# Recognition of a beetle odorant-binding protein by a nanobody

The target was a general odorant-binding protein 19d-like from Staphylinoidea, possibly a single domain of it.

Target sequence: MHYFTFVYVLVIATLASVQAEDNKVSKEKLREAAMIIVNDCKEKEGASDEDIAALKEHKLPKSEKGLCMIQCLYNTIKIMKDGKFNKAGAIEVSSQALKGDEAKLTKMKEVMNECEKEIGETTGCQVAKLITECIAKHGKEFGITIPHMKSM

Its site was largely helical and mixed nonpolar residues, including Leu15, Val18, Leu30, Ala33, Ile36 and Ile37, with charged ones such as Lys29, Glu32, Asp40 and Lys44.

Starting nanobody: QVQLQESGGGLVQAGGSLRLSCAASGHTSSINIYGWFRQAPGKEREFVGAILWDFGITSYADSVKDRFTISRDNAKNTVYLEMNNLKPEDTAVYYCAAREFGSGSIYSSADYDYWGQGTQVTVSS

Predicted starting complex, target first:
């Protein structure tokens, strides 16, 4: 399971949770909004086409600007705040992604507690890598299956 | 078809604040991206910021980040641009624009299909 797969699912879950209640948004519109957010972060952080290609290959970007793009995404969905891991936001996003599966949700909250301990007060774009790696490691333990992001 | 009408422009002193409104008559669920652009005399129209209507998610040009805020009022079909700490270089005609979702750029004026007539903002020293 590649790290990009978790980032994509978390973005989609966040978009589904914040949409207006009186206007149901199609799955196509959710995907399109996710792509707009990814492209916005690419432009803001100066990430390259190679950084995007790494995500399509289910890998973390190698460049610092590519990791800053991931931090931008995590700030947008509130998994990061003020350059740091935001456990409360991560739990909120996970609750939407795992809605209806209380056993997995309980385990994911434990994961977020462990990741908070591991990451601590570390700041900067590298925290996006630490978060992704920590969540991906424990994601395998919860059996979370996420479609590949083959086109953008 | 959506029709856009800006209001709230005017003259303001540097450091001041101004709130622009964009009324979107005929707003439909297919129109989901609203943008603010501005054009100073002798310059090309430039991106100021945008909002994804259904999600409330915003993006801003670097030159206005932390000073400008875009919001919307779903009940009034209206998008707002709150401009704080205004500078003389913010002087321009401000345009509201709208488009459907798609693969185009939120930063490119060419990718927006609906436009208002614009409202003048003048920031004096």
């Amino acid at each position: 399971m590649h790290y990009f797969t978790f980032v994509y699912v978390l973005v989609i879950a966040t978009l589904a949770s914040v949409q207006a209640e009186d206007n149901k948004v199609s799955k196509e519109k959710l995907r399109e909004a996710a792509m707009i957010i990814v492209n916005d972060c690419k432009e803001k952080e100066g990430a390259s086409d190679e950084d995007i290609a790494a995500l399509k290959e289910h890998k973390l970007p190698k460049s610092e600007k590519g990791l800053c793009m991931i931090q931008c995404l995590y700030n947008t969905i509130k998994i990061m705040k003020d350059g740091k891991f935001n456990k409360a936001g991560a739990i909120e996003v996970s609750s939407q992604a795992l809605k209806g599966d209380e056993a997995k949700l309980t385990k994911m909250k434990e994961v977020m507690n462990e990741c908070e301990k591991e990451i601590g007060e570390t700041t900067g774009c590298q925290v996006a890598k630490l978060i992704t790696e920590c969540i991906a490691k424990h994601g395998k333990e919860f059996g979370i299956t996420i479609p590949h992001m083959k086109s953008m | 078809q959506v029709q856009l009408q800006e209001s709230g422009g005017g003259l303001v002193q540097a450091g001041g604040s101004l709130r622009l409104s964009c009324a979107a008559s005929g707003h439909t669920s297919s129109i989901n991206i609203y943008g603010w652009f501005r054009q100073a005399p002798g310059k090309e129209r430039e991106f100021v910021g945008a909002i994804l209507w259904d999600f409330g998610i915003t993006s801003y040009a670097d030159s206005v980040k932390d000073r400008f805020t875009i919001s919307r009022d779903n009940a009034k079909n209206t998008v707002y641009l709150e401009m704080n700490n205004l500078k003389p270089e913010d002087t321009a005609v401000y345009y509201c624009a709208a488009r459907e979702f798609g693969s185009g750029s939120i930063y490119s004026s060419a990718d927006y299909d609906y436009w208002g007539q614009g409202t003048q903002v003048t920031v004096s020293s």

Numbering is sequential along each chain and follows no antibody scheme. Each variant was made by editing the template, meaning the best nanobody so far. All structures, and all gains, losses and ties in binding, were computed rather than measured.

## 1. p.Leu52Phe and p.Phe101Tyr

Leu52 in CDR2 and Phe101 in CDR3 both rested on target Ala33 and Ile36, with Phe101 also reaching Glu32. The variant was predicted to bind more loosely. It had no reliable pose, and neither the added bulk nor the new hydroxyl could be singled out.

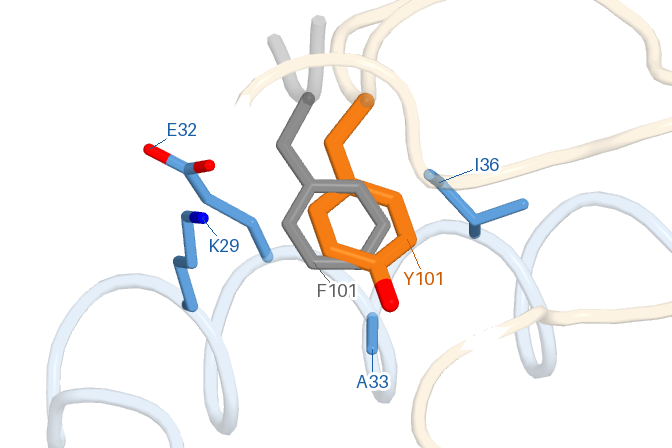
The p.Phe101Tyr edit, with the old side chain gray, the new one orange, and target Lys29, Glu32, Ala33 and Ile36 blue. Throughout, dashed lines are the polar contacts of just the one model drawn; the description keeps to bonds found in a majority of the models.

## 2. p.Asp54Glu and p.Ser105Gly

Asp54 in CDR2 shared a backbone hydrogen bond with target Ala20, while Ser105 in CDR3 had no lasting contact. Once these edits were made, the predicted interaction was strengthened, and the variant became the template.

Glu54 lay against target Val25 and formed a salt bridge with Lys29, while Gly105 remained unengaged. Elsewhere, binder Ile57 met target Ile37, and binder Ser59 and Tyr107 gained hydrogen bonds to target Lys44 and the Asp40 backbone, respectively. Glutamate's longer reach plausibly helped, although the edits were not separated.

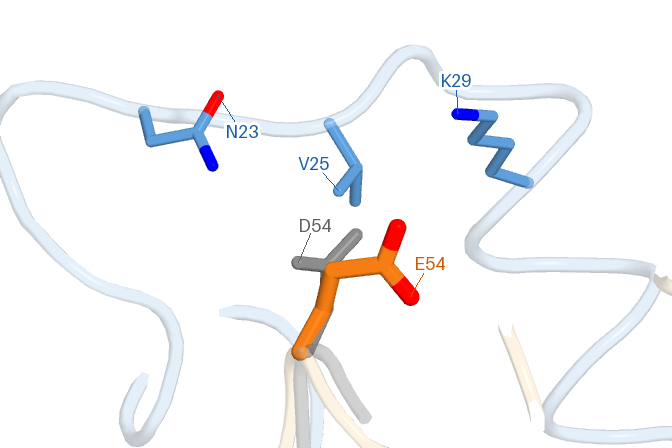
The p.Asp54Glu edit beside target Asn23, Val25 and Lys29.

## 3. p.Phe55Pro and p.Ser59Thr

In CDR2, Phe55 nestled among target Leu15, Val18, Val25, Leu30 and Ala33, and Ser59 hydrogen-bonded to target Asp40 and Lys44. Calculations indicated that the edits strongly disfavored complex formation. No dependable pose emerged. Loss of the aromatic ring, proline's backbone constraint or threonine's branching could each have contributed.

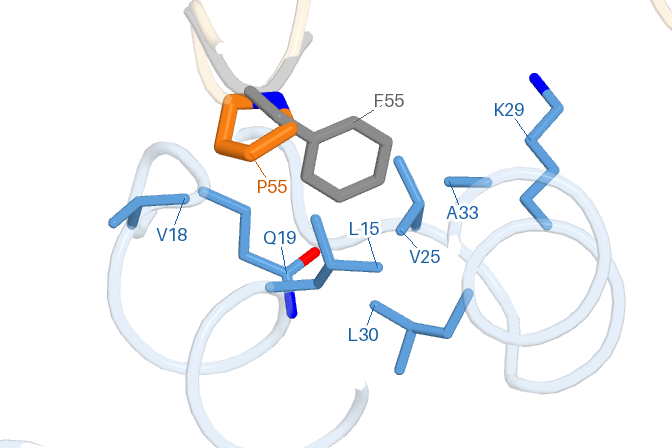
The p.Phe55Pro edit overlaid on the template's pose, near target Leu15, Val18 and Leu30.

## 4. p.Leu52Gln and p.Phe55Leu

Leu52 touched target Ala33, Ile36 and Ile37, adjoining the nonpolar patch occupied by binder Phe55. According to the model, these edits likely diminished binding greatly. The new contacts were uncertain, but both edits presumably reduced hydrophobic coverage.

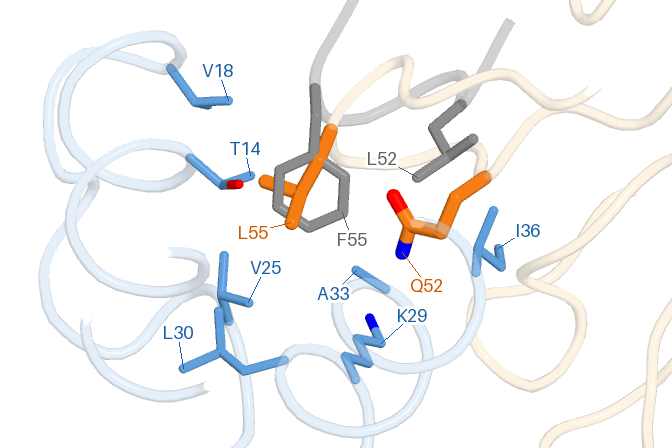
The p.Leu52Gln and p.Phe55Leu edits with target Val18, Leu30, Ala33 and Ile36.

## 5. p.Phe55Val

The Phe55 ring bridged target Leu15 and Val18 to Leu30 and Ala33. With valine there, the nanobody was predicted to bind far more loosely. Its placement was unresolved, but a short, branched side chain probably could not span the patch.

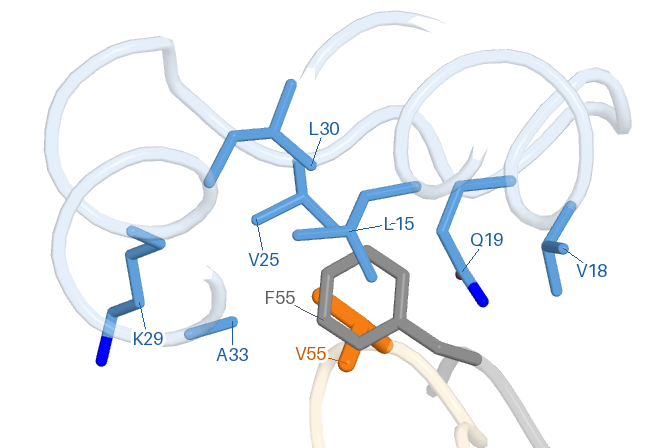
The p.Phe55Val edit among target Leu15, Val18, Leu30 and Ala33.

## 6. p.Leu52Trp and p.Phe55Ile

Leu52 and Phe55 converged on target Ala33. Once both were replaced, the modelled interaction was severely undermined. No trustworthy geometry resulted, and extra bulk at position 52 apparently did not compensate for a smaller residue at 55.

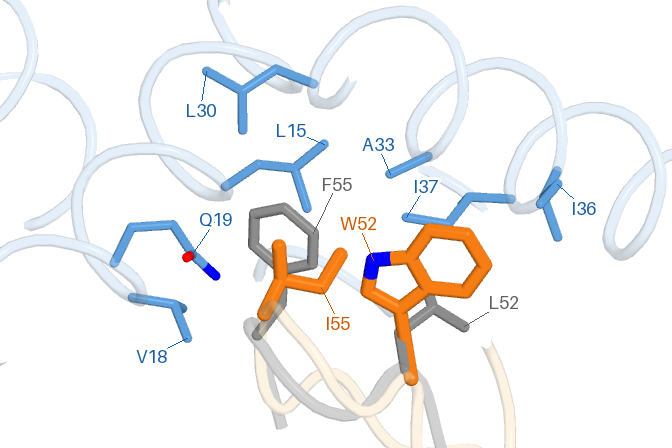
The p.Leu52Trp and p.Phe55Ile edits with target Leu30, Ala33, Ile36 and Ile37.

## 7. p.Leu52Ile

Leu52 lay across target Ala33, Ile36 and Ile37. Calculations indicated that its isomer disfavored complex formation. Ile52 only grazed the two target isoleucines, suggesting that moving the branch toward the backbone spoiled the fit despite similar hydrophobicity.

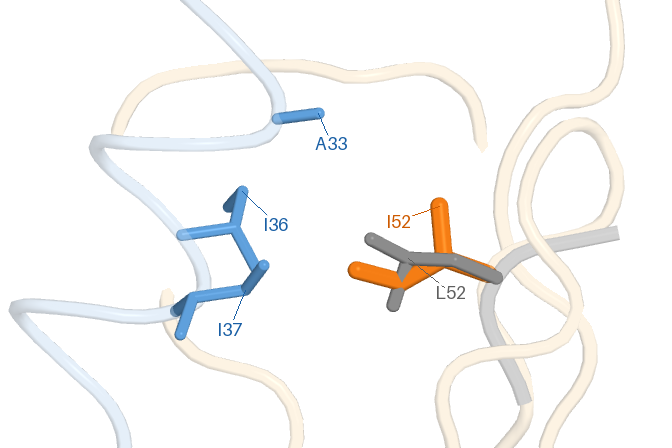
The p.Leu52Ile edit beside target Ala33, Ile36 and Ile37.

## 8. p.Phe55Met

Phe55 presented a flat, rigid face to the target's aliphatic patch. The model suggested that methionine would diminish binding sharply. The pose was indeterminate, but a flexible nonpolar chain seemed a poor substitute for the ring.

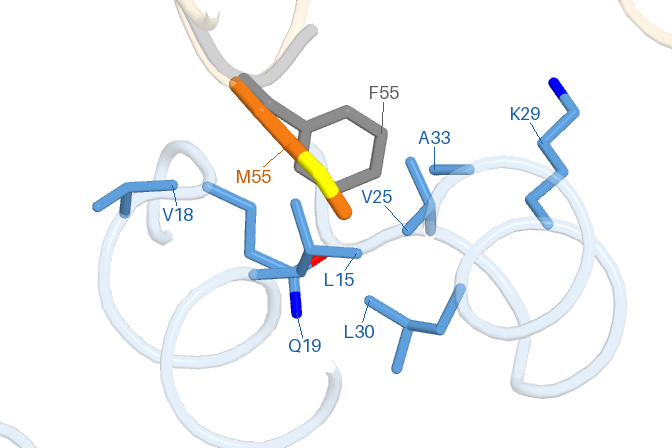
The p.Phe55Met edit overlaid on the template's pose, near target Val18, Val25 and Leu30.

## 9. p.Phe55Tyr

Phe55 had nonpolar partners, including target Val18 and Leu30. The tyrosine variant was predicted to bind much more loosely and could not be placed reliably. Since only a hydroxyl was added, crowding or the cost of burying a polar group was a likely cause.

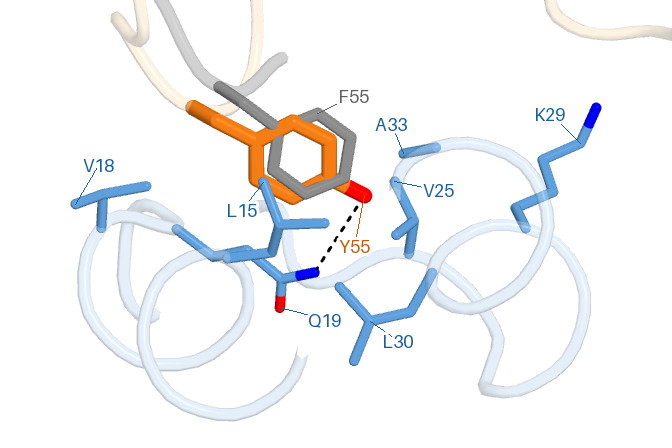
The p.Phe55Tyr edit among target Leu15, Val18, Gln19 and Leu30.

## 10. p.Gly102Tyr and p.Tyr107Asp

In CDR3, Gly102 had no persistent partner, while Tyr107 hydrogen-bonded to target Asp40 and leaned on Glu43. With these edits, the computed interaction was greatly undermined. No clear pose remained. Aspartate may have been repelled by those acidic residues, or the loop may have needed glycine.

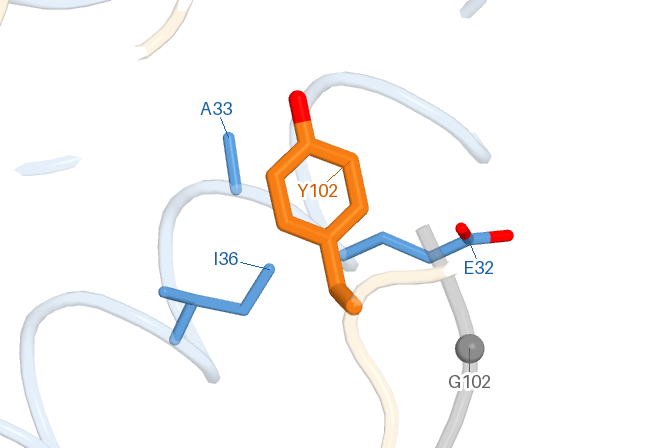
The p.Gly102Tyr edit overlaid on the template's pose, near target Glu32, Ala33 and Ile36.

## 11. p.Ile57Leu and p.Ile106Met

Ile57 in CDR2 contacted target Ile37, and Ile106 in CDR3 contacted target Asp40. Calculations indicated that the edits were roughly neutral toward complex formation, and they were not carried forward.

Leu57 additionally reached target Thr76, while Met106 added target Ile36 and a backbone hydrogen bond to Asp40. Binder Ser29, Ile33 and Gly104 also gained contacts, but Tyr107 lost its hold on target Asp40 and Glu43. Gains and losses may have cancelled.

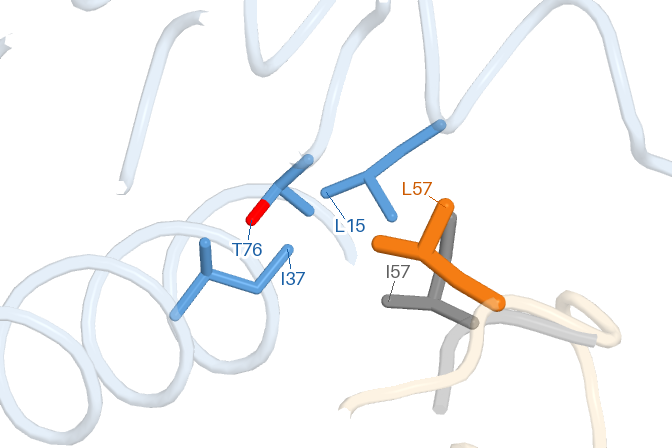
The p.Ile57Leu edit beside target Leu15, Ile37 and Thr76.

## 12. p.Ile57Thr and p.Gly102Arg

Ile57 rested on target Ile37, and Gly102 lacked a stable contact. According to the model, the edits likely diminished binding greatly, and they left the pose uncertain. Threonine offered less nonpolar surface, and arginine may have strained the loop, but either could have been responsible.

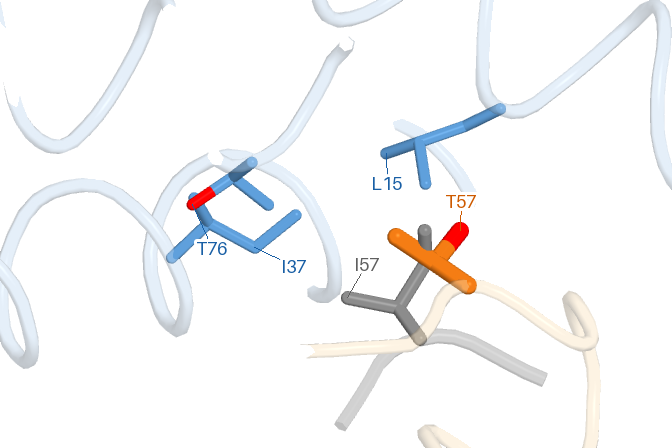
The p.Ile57Thr edit beside target Leu15, Ile37 and Thr76.

## 13. p.Asn32Asp and p.Tyr107Arg

Asn32 in CDR1 brushed target Lys29, while Tyr107 engaged target Asp40 and Glu43. This variant was predicted to bind more tightly and became the template.

Arg107 formed a salt bridge with target Asp40 and lay against Glu43 and the like-charged Lys44. Asp32 only skimmed target Ile36. Binder Ser29 and Ile33 gained contacts, whereas Ser59 and Phe101 lost some. The new charge pair was a plausible, though not isolated, cause.

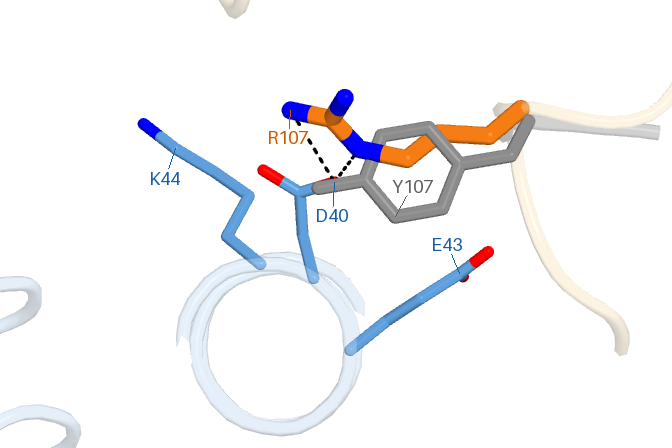
The p.Tyr107Arg edit with target Asp40, Glu43 and Lys44.

## 14. p.Ile57Gln and p.Phe101Trp

Ile57 touched target Ile37, and Phe101 now lay on target Lys29 and Glu32. Once the edits were made, the predicted interaction was undermined.

Trp101 added contact with target Glu28 and a hydrogen bond to Glu32, but Gln57 scarcely reached target Ile37 and Thr76. Binder Asp32 also sat near target Glu32. Poorer packing and charge repulsion may have outweighed the additions.

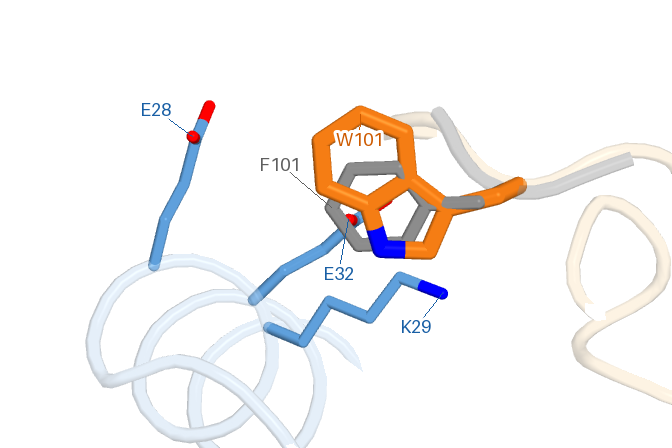
The p.Phe101Trp edit with target Glu28, Lys29 and Glu32.

## 15. p.Ser103Pro

Ser103 in CDR3 made no sustained contact with the target. Calculations indicated that proline favored complex formation, and this variant became the template.

Pro103 was equally unengaged. However, binder Phe101 regained target Ala33 and Ile36, and binder Asp32 formed a salt bridge with target Lys29. Binder Ile33 and Leu52 lost contact with target Ile36 and Ile37, respectively. Proline probably acted indirectly, by restricting the loop's shape.

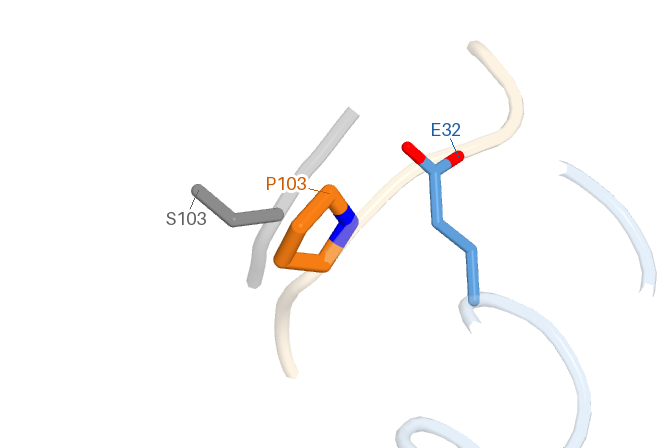
The p.Ser103Pro edit with target Glu32.

## 16. p.Phe55Ser and p.Arg107Val

Phe55 occupied the nonpolar patch and also touched target Gln19, while Arg107 paired with target Asp40. The model suggested that these edits would diminish binding drastically. No credible pose was found, plausibly because the ring and the salt bridge were removed together.

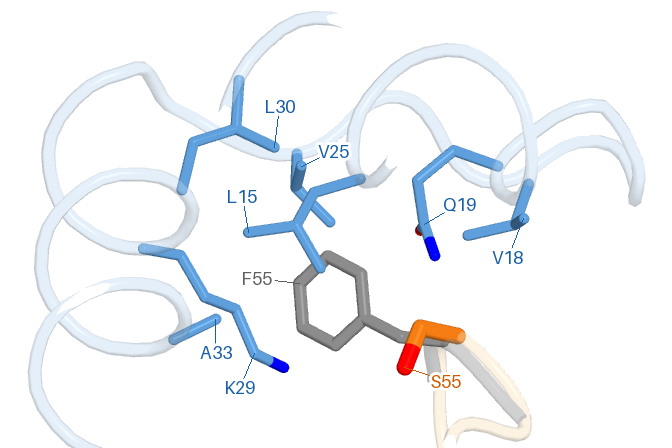
The p.Phe55Ser edit overlaid on the template's pose, near target Val18, Gln19 and Leu30.

## The resulting design

Variant 15 was best overall, carrying p.Asn32Asp, p.Asp54Glu, p.Ser103Pro, p.Ser105Gly and p.Tyr107Arg. It was predicted to bind far better than the starting nanobody, with moderate confidence in its interface.

Final sequence: QVQLQESGGGLVQAGGSLRLSCAASGHTSSIDIYGWFRQAPGKEREFVGAILWEFGITSYADSVKDRFTISRDNAKNTVYLEMNNLKPEDTAVYYCAAREFGPGGIRSSADYDYWGQGTQVTVSS

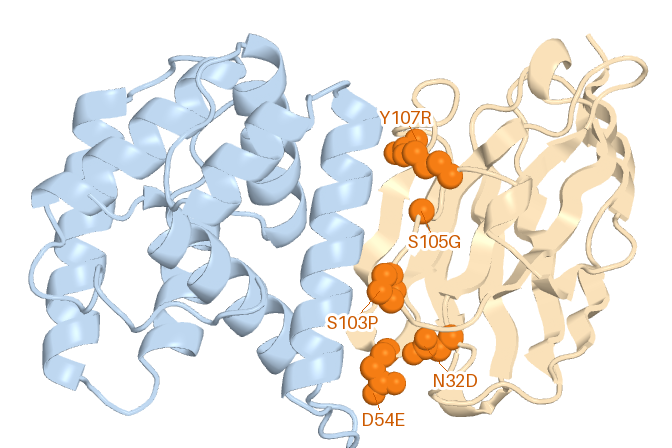
The final complex, with the target pale blue, the binder pale orange and side chains differing from the start as orange spheres.

## What the target wants from a binder

The predictions favored a closely fitted nonpolar center: binder Phe55 in the patch around target Val18 and Leu30, Leu52 and Phe101 on target Ile36, and isoleucine or perhaps leucine at position 57 against target Ile37. Around it they favored complementary charges, with binder Asp32 and Glu54 facing target Lys29, and Arg107 joining Ser59 at target Asp40, although each of these charged residues arrived in a paired edit. Proline was favored at position 103, apparently for loop shape.

The predictions argued against replacing Phe55, even with tyrosine or methionine, and against shifting the branch of Leu52. Paired edits warned more tentatively against polar residues at binder position 57, bulky ones at 102 and an acid at 107.